Mutating a nanobody against a RiboL-PSP-HEPN domain protein

The target is a RiboL-PSP-HEPN domain-containing protein from Actinomycetes, possibly one domain of a longer chain. The site spans helices and neighbouring loops, where arginines and acidic residues lie among aromatic and other nonpolar side chains.

Target sequence: MAIAHPQTRQFESFVRNLSYARKMVRAGQALEVLSPKGIDTADFYRAAWVQSIAALEHWVQEEVLRRVAEEAAKDDPDMPRKLRDYPLPLHCVEQVQRGDTTTAEVVAERVRQDIARQTLQNPDAIAKVMALVTDVKVWREGAKWVNRWNQYRTSYDEKRLRGQYVLLLRRRNQIAHDADLIDGDLKQRRPIGEPDVTDALNWIERIALALAYALEGDASKPPAHPIPAPALTENSEAQVEINQASTE

Starting nanobody sequence: QVQLQESGGGLVQPGGSLRLSCAASGFTFSRYHMSWVRQAPEKGLEWVSTISSDGFTMYYKDSVKGRFTVSRDNAKNTLYLQMNSLKPEDAAQYYCARLKGGFDYDDLDQIDLRGQGTQVTVSS

Computed backbone of the complex, before any changes:
């Protein structure tokens, strides 16, 4: 099912960055056909995996920064509490008082500096950064969107969606930190095939969309950019109701 | 010819064990994620377990988690389901299934190939 993308520069950049990872996968596939000596062609799949997570992390940071700048410019008493309470050094307040800058510019720059020092190494880190710009529980709301896109054939909840991202991060860390070696083996690397990396890239895209739609679902604000509802299936004869795993 | 053939079903007492096998032919097995699904009489098709194409990620329906183990041997083009501590509610026709794309591990719409099934009967 095709899911409408947000029409922001930030999400367009994410899609472009993800496309580089998809091209690495295609390069790996082409090289497998050639069977080159001395080259582990799966390294293109490993590189694509790492780059796909970097693309998501960069998008989260840029999306939050865009929304912080917008919120800080509005003089909006209903902005999220963590942003309203954001600490500013006294010298920043003095710059605003002198007319050298605006409150919005100072807040946005401080958030940029602070986010630049953070790593998004787990789902909680993403939720914490997004809490600056929404009161919505983004992983919980994102899971609802995934189920909606799957026409409720799946039963994702917050834990399950977070868990998918944790699995993607674990393999990224194995590739980046442990040379992707099998535990207790100094020679053999973990296998990786095109279907596995394609699934990872598709999951990263789905997680980005789930988080983006969760941000637009903030009931206190209209969507910044319209995101069309997913198309409903016109013919359900081939669909099978999922026996609810959680109803055991 | 593209084909999945399940085997290993049978009659077992509650608490017993069975090991299901699925032989794949006619396609590159290692390029596909695989699932076990089941159907009890007068019930819809139910997802049981999924294993990634490389064999490193396994998912289970909550009611079978801890009792069932999915595995694969890509060199032998074979999918397995070890079923322990079987309960009467596990009785069903079990099918080996190939997933077409995307990795929604419990989404039955992802199935593009299914075998004939093997019957598991649990009776006291």
């Amino acid at each position: 099912m095709a899911i409408a993308h947000p029409q922001t520069r930030q999400f367009e950049s994410f899609v472009r960055n993800l496309s580089y990872a998809r091209k690495m996968v295609r390069a790996g596939q082409a090289l497998e056909v050639l069977s080159p000596k001395g080259i582990d062609t799966a390294d293109f799949y490993r590189a694509a995996w790492v780059q796909s997570i970097a693309a998501l992390e960069h998008w989260v940071q840029e999306e939050v920064l865009r929304r912080v700048a917008e919120e800080a410019a509005k003089d909006d008493p209903d902005m999220p509490r963590k942003l309203r309470d954001y600490p500013l050094p006294l010298h920043c307040v003095e710059q605003v008082q002198r007319g050298d800058t605006t409150t919005a510019e100072v807040v946005a720059e401080r958030v940029r500096q602070d986010i630049a020092r953070q790593t998004l190494q787990n789902p909680d880190a993403i939720a914490k950064v997004m809490a600056l710009v929404t009161d919505v529980k983004v992983w919980r709301e994102g899971a609802k969107w995934v189920n909606r896109w799957n026409q409720y054939r799946t039963s994702y909840d917050e834990k399950r969606l977070r868990g998918q991202y944790v699995l993607l991060l674990r393999r990224r860390n194995q590739i980046a930190h442990d040379a992707d070696l099998i535990d207790g083996d100094l020679k053999q690397r973990r296998p990786i095939g095109e279907p596995d990396v394609t699934d990872a890239l598709n999951w990263i895209e789905r997680i980005a969309l789930a988080l983006a739609y969760a941000l637009e679902g903030d009931a206190s604000k209209p969507p910044a950019h319209p995101i069309p509802a997913p198309a409903l299936t016109e013919n359900s004869e081939a669909q099978v109701e999922i026996n609810q795993a959680s109803t055991e | 010819q593209v084909q999945l053939q399940e085997s290993g079903g049978g009659l077992v007492q509650p608490g017993g064990s069975l090991r299901l096998s699925c032989a794949a032919s006619g396609f590159t097995f290692s390029r596909y994620h695989m699932s076990w699904v089941r159907q009890a009489p007068e019930k819809g098709l139910e997802w049981v377990s999924t294993i990634s194409s490389d064999g490193f990620t396994m998912y289970y329906k909550d009611s079978v988690k801890g009792r069932f183990t999915v595995s694969r041997d890509n060199a032998k083009n074979t999918l397995y389901l070890q079923m322990n501590s079987l309960k009467p509610e596990d009785a069903a026709q079990y099918y080996c299934a190939r997933l077409k794309g995307g990795f929604d591990y419990d989404d039955l719409d992802q199935i593009d190939l299914r075998g004939q099934g093997t019957q598991v009967t649990v009776s006291s």

Numbering runs sequentially along each chain and follows no antibody scheme. All structures here are modelled, and every effect on binding is a prediction, not a measurement.

The starting nanobody, which is the first lead, uses all three of its binding loops. His33 in CDR1 hydrogen-bonds to target Asp199, while in CDR2, Ser53 hydrogen-bonds to target Asp196 and Phe56 rests on target Pro191. CDR3 presents a run of aspartates to the target's Arg153, Arg160 and Arg206.

The first design changes aspartate 109 to isoleucine in CDR3, and the predicted effect is positive. Asp109 lies against target Arg153 and forms a salt bridge with it, whereas Ile109 keeps only the packing. The pose shifts, and binder Phe103 loses a backbone hydrogen bond to target Trp203. Arginine has a hydrocarbon stem as well as a charged tip, so a nonpolar neighbour may suit it here. This design becomes the current lead.

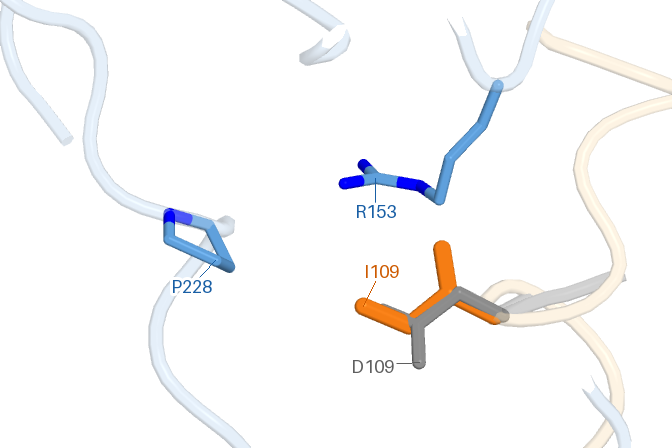
Aspartate 109 to isoleucine near target Arg153 and Pro228, with the old binder laid onto the new pose; the old side chain is gray, the new one orange and target residues blue. Only one of the repeated predictions is pictured each time, with dashes for its possible hydrogen bonds; the text follows the consensus of the predictions, so the two can differ.

Mutating aspartate 104 to serine, also in CDR3, gives a large predicted loss. Asp104 hydrogen-bonds to target Asn150 and Tyr156, sits against Thr154 and forms a salt bridge with Arg206. The serine variant cannot be placed reliably on the target. Being shorter and neutral, serine probably cannot sustain that polar network.

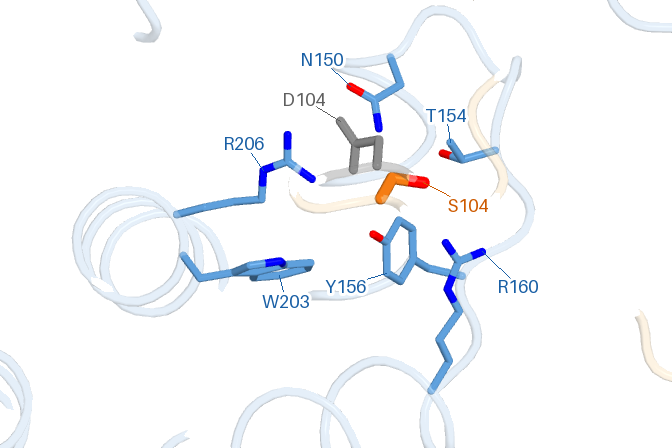
Aspartate 104 to serine, overlaid on the lead's pose, with target Asn150, Thr154, Tyr156 and Arg206.

A design changing aspartate 104 to tyrosine comes out far behind in the prediction. No dependable binding arrangement emerges, so the new contacts are unknown. Tyrosine can hydrogen-bond, but it brings no negative charge to target Arg206, and its ring may be too bulky beside target Asn150 and Tyr156.

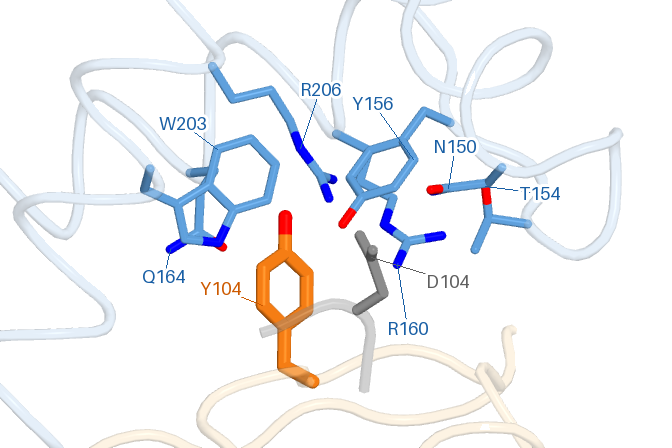
Aspartate 104 to tyrosine, overlaid on the lead's pose, with target Asn150, Tyr156, Gln164 and Arg206.

Changing aspartate 104 to asparagine is predicted to weaken binding greatly. The nanobody's placement is again uncertain. Asparagine is nearly the same size as aspartate, which suggests that size is not enough: the carboxylate seems to matter, through its charge beside target Arg206, its ability to accept hydrogen bonds, or both.

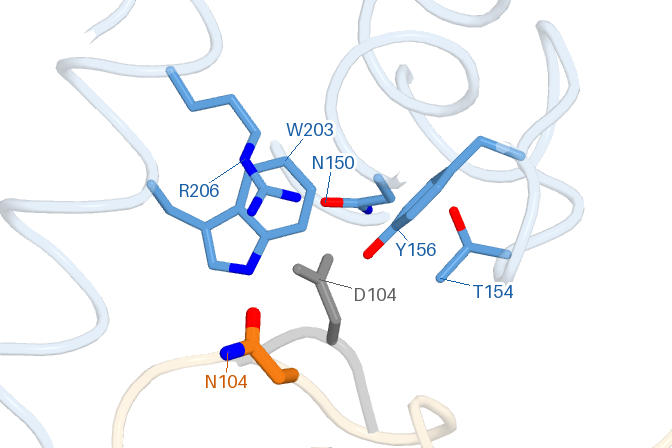
Aspartate 104 to asparagine, overlaid on the lead's pose, with target Asn150, Tyr156, Trp203 and Arg206.

With phenylalanine 103 to methionine in CDR3, the modelled interface improves greatly. Both side chains pack against target Asn202, Trp203 and Arg206, but the pose moves and the backbone of Met103 gains a hydrogen bond to target Tyr156. Binder Asp107 loses contact with target Thr154. Flexible methionine may follow this helical surface more closely than a rigid ring, letting the loop settle. The current lead now carries Met103 and Ile109.

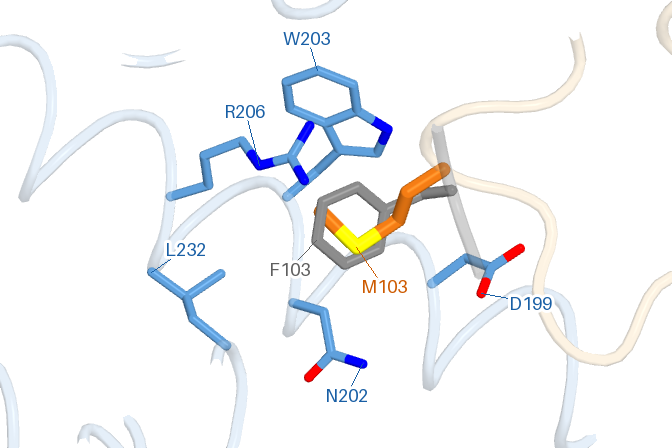
Phenylalanine 103 to methionine among target Asp199, Asn202, Trp203, Arg206 and Leu232.

For aspartate 107 to methionine in CDR3, the predicted effect is strongly negative. Asp107 packs against target Arg153 and pairs with its charge, while the variant yields no trustworthy model of the complex. With binder position 109 already neutral, Asp107 may be the charge partner that this arginine still needs.

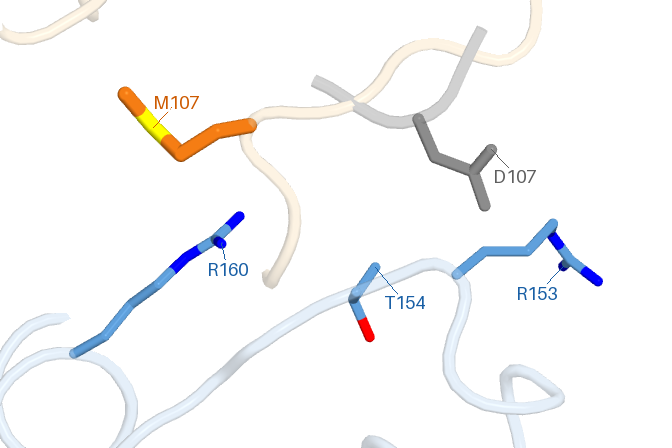
Aspartate 107 to methionine, overlaid on the lead's pose, with target Arg153, Thr154 and Arg160.

Mutating methionine 103 to valine brings a predicted loss. In a shifted pose, valine still touches target Trp203 and Arg206, but the packing against Asn202 and the backbone hydrogen bond to Tyr156 are gone. The short, branched side chain appears to lack methionine's reach.

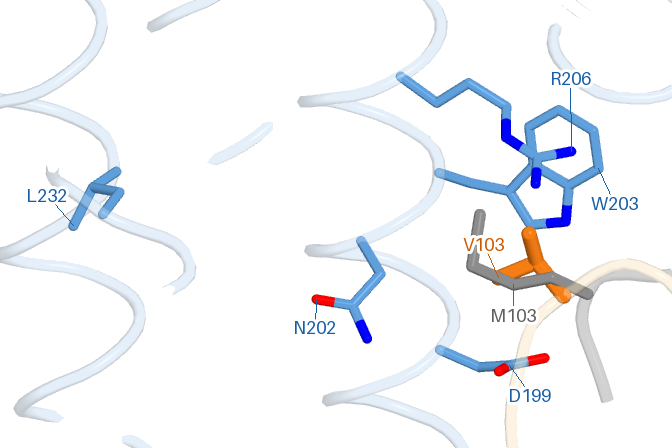
Methionine 103 to valine beside target Asn202, Trp203 and Arg206.

The next design reverts isoleucine 109 to aspartate and comes out behind in the prediction. Packing against target Arg153 persists and the salt bridge returns, while the pose adjusts and binder Met103 picks up contact with target Asp199. These added contacts do not explain the loss, though the cost of stripping water from a carboxylate could offset them. Isoleucine is thus favored over aspartate with either phenylalanine or methionine at binder position 103.

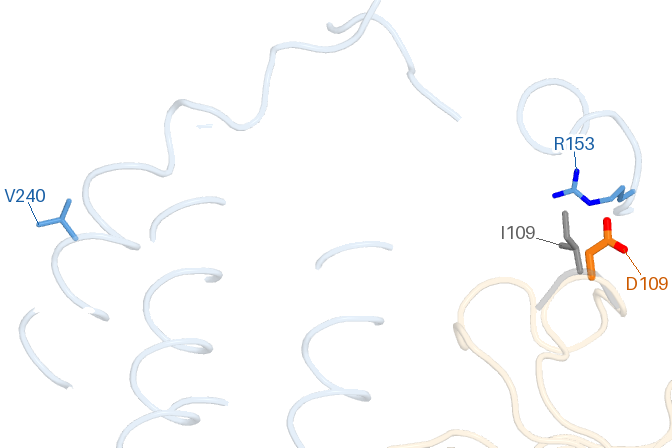
Isoleucine 109 to aspartate beside target Arg153 and Val240.

In CDR2, phenylalanine 56 to isoleucine is predicted to weaken binding sharply. In the current lead, Phe56 lies against Arg190 and Pro191 of a target loop; with isoleucine, the model finds no convincing fit. Flat aromatic rings pair well with proline and arginine, and a smaller, branched aliphatic group may be a poor substitute.

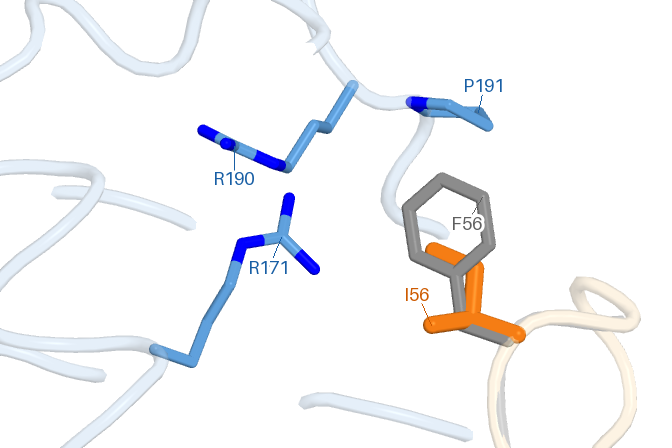
Phenylalanine 56 to isoleucine, overlaid on the lead's pose, with target Arg171, Arg190 and Pro191.

Changing aspartate 112 to alanine, late in CDR3, produces a large predicted loss. Asp112 hydrogen-bonds through its backbone to target Asn243, and the variant has no well-defined position on the target. Alanine has the same backbone groups, so this contact does not account for the result. The aspartate side chain might help shape the loop.

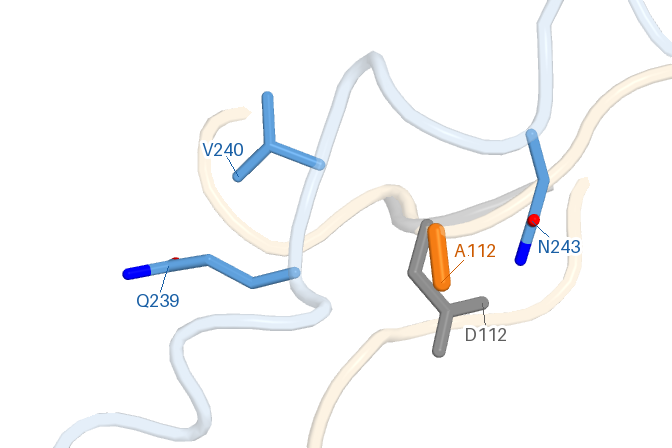
Aspartate 112 to alanine, overlaid on the lead's pose, with target Gln239, Val240 and Asn243.

With methionine 103 to proline, the modelled interface deteriorates badly. Proline keeps the packing against target Trp203 and Arg206 but misses Asn202, and the backbone hydrogen bond goes to Trp203 instead of Tyr156. As the nanobody shifts, its His33 meets target Pro195 and its Gly102 loses a backbone hydrogen bond to target Asp199. Proline restricts the backbone and lacks an amide hydrogen, which may distort this stretch of CDR3.

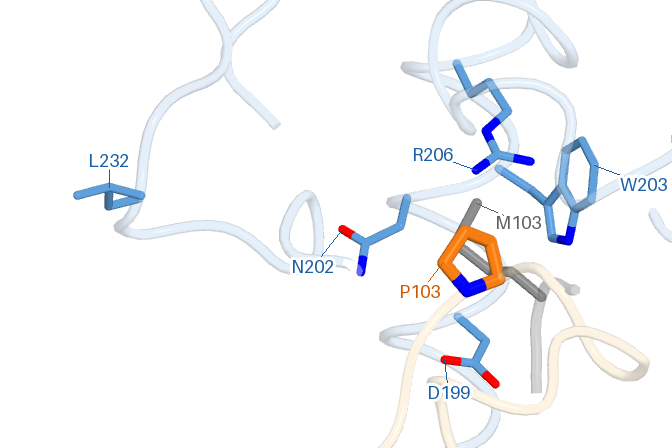
Methionine 103 to proline beside target Asp199, Asn202, Trp203 and Arg206.

The predicted effect of methionine 103 to tryptophan is strongly negative. Tryptophan keeps the backbone hydrogen bond to target Tyr156 and the packing against Asn202 and Arg206, but trades packing against Trp203 for a backbone hydrogen bond to it. In the altered pose, binder Arg31 reaches target Pro195 and binder Asp107 regains target Thr154, while binder Phe56 leaves target Arg190. The bond to Tyr156 is evidently not sufficient, and the large ring may push the nanobody into a poorer fit.

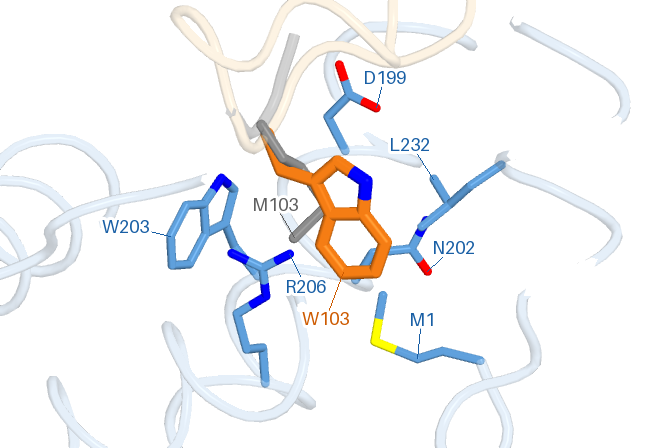
Methionine 103 to tryptophan among target Asn202, Trp203, Arg206 and Leu232.

Mutating isoleucine 109 to arginine is predicted to weaken binding. Arg109 still lies against target Arg153, but now puts positive charges close together. The pose moves, and binder Asp107 stops packing against that arginine. Binder Gly102 loses its backbone bond to target Asp199, and that of binder Met103 switches from target Tyr156 to Trp203. Repulsion plausibly disturbs the wider loop.

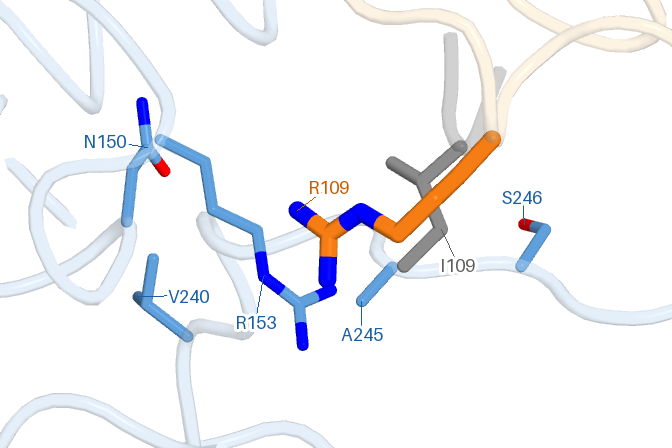
Isoleucine 109 to arginine near target Asn150, Arg153 and Val240.

A design with aspartate 104 to alanine comes out far behind in the prediction. No reliable complex is obtained. A methyl group cannot replace aspartate's hydrogen bonds to target Asn150 and Tyr156 or its salt bridge with Arg206. Together with serine, tyrosine and asparagine, this points to a need for the carboxylate.

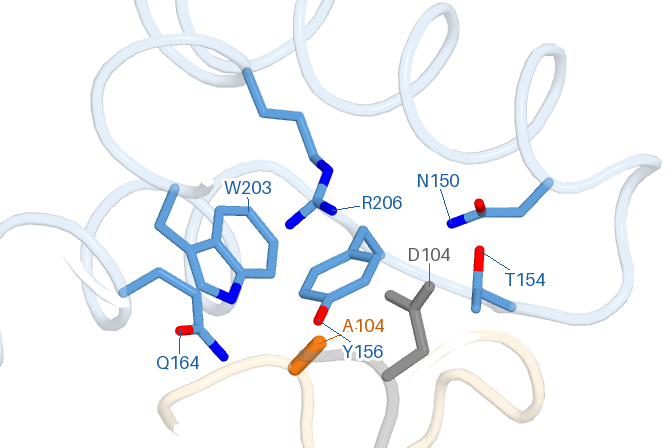
Aspartate 104 to alanine, overlaid on the lead's pose, with target Asn150, Thr154, Tyr156 and Arg206.

For isoleucine 111 to phenylalanine in CDR3, the predicted effect is negative. Ile111 only grazes target Val240 and Glu241, and the larger Phe111 makes no lasting target contact. The pose shifts, removing the backbone hydrogen bonds from binder Gly102 to target Asp199 and from binder Met103 to target Tyr156. The ring may act indirectly, by changing how CDR3 sits.

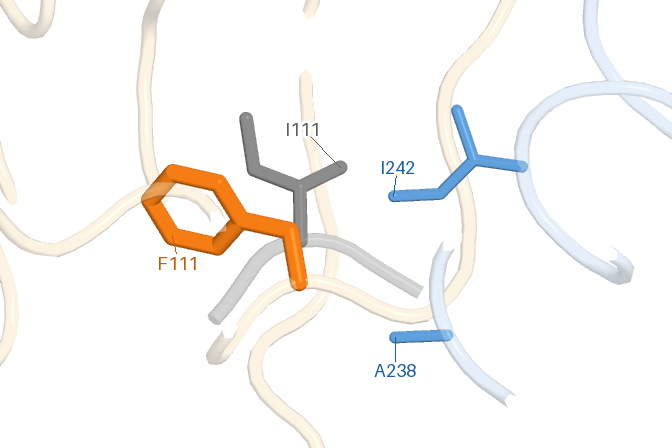
Isoleucine 111 to phenylalanine near target Ala238 and Ile242.

The best design overall carries two mutations, aspartate 109 to isoleucine and phenylalanine 103 to methionine. It comes out far ahead of the starting nanobody in the prediction, although confidence in its modelled interface is only moderate.

Final nanobody sequence: QVQLQESGGGLVQPGGSLRLSCAASGFTFSRYHMSWVRQAPEKGLEWVSTISSDGFTMYYKDSVKGRFTVSRDNAKNTLYLQMNSLKPEDAAQYYCARLKGGMDYDDLIQIDLRGQGTQVTVSS

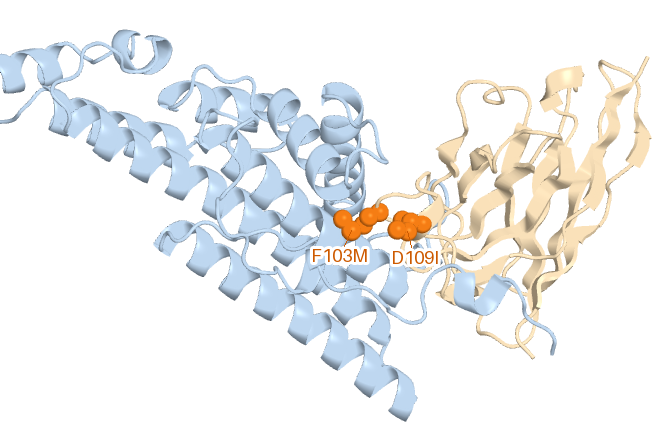
The whole final complex, with the target pale blue, the binder pale orange and its mutated side chains, Met103 and Ile109, as orange spheres.

Against this target, the predictions favor a CDR3 with negative charge in specific places. Binder Asp104 joins target Asn150, Tyr156 and Arg206, and none of its tested replacements is tolerated. Around target Arg153, the preferred pairing is charged Asp107 with nonpolar Ile109. At binder position 103, flexible, unbranched methionine does best against target Asn202, Trp203 and Arg206.

The predictions also favor keeping the binder's aromatic Phe56 against target Arg190 and Pro191, along with its Ile111 and Asp112, whose roles are less clear. Other modelled contacts remain untested by mutation, including binder Arg31 with target Glu194, binder His33 with target Asp199 and binder Asp106 with target Arg160. The binder changes to avoid, on these predictions, are neutralizing positions 104, 107 or 112, placing aspartate or arginine at 109, using a short, cyclic or bulky aromatic residue at 103, trading the ring at 56 for isoleucine, and enlarging 111 to phenylalanine.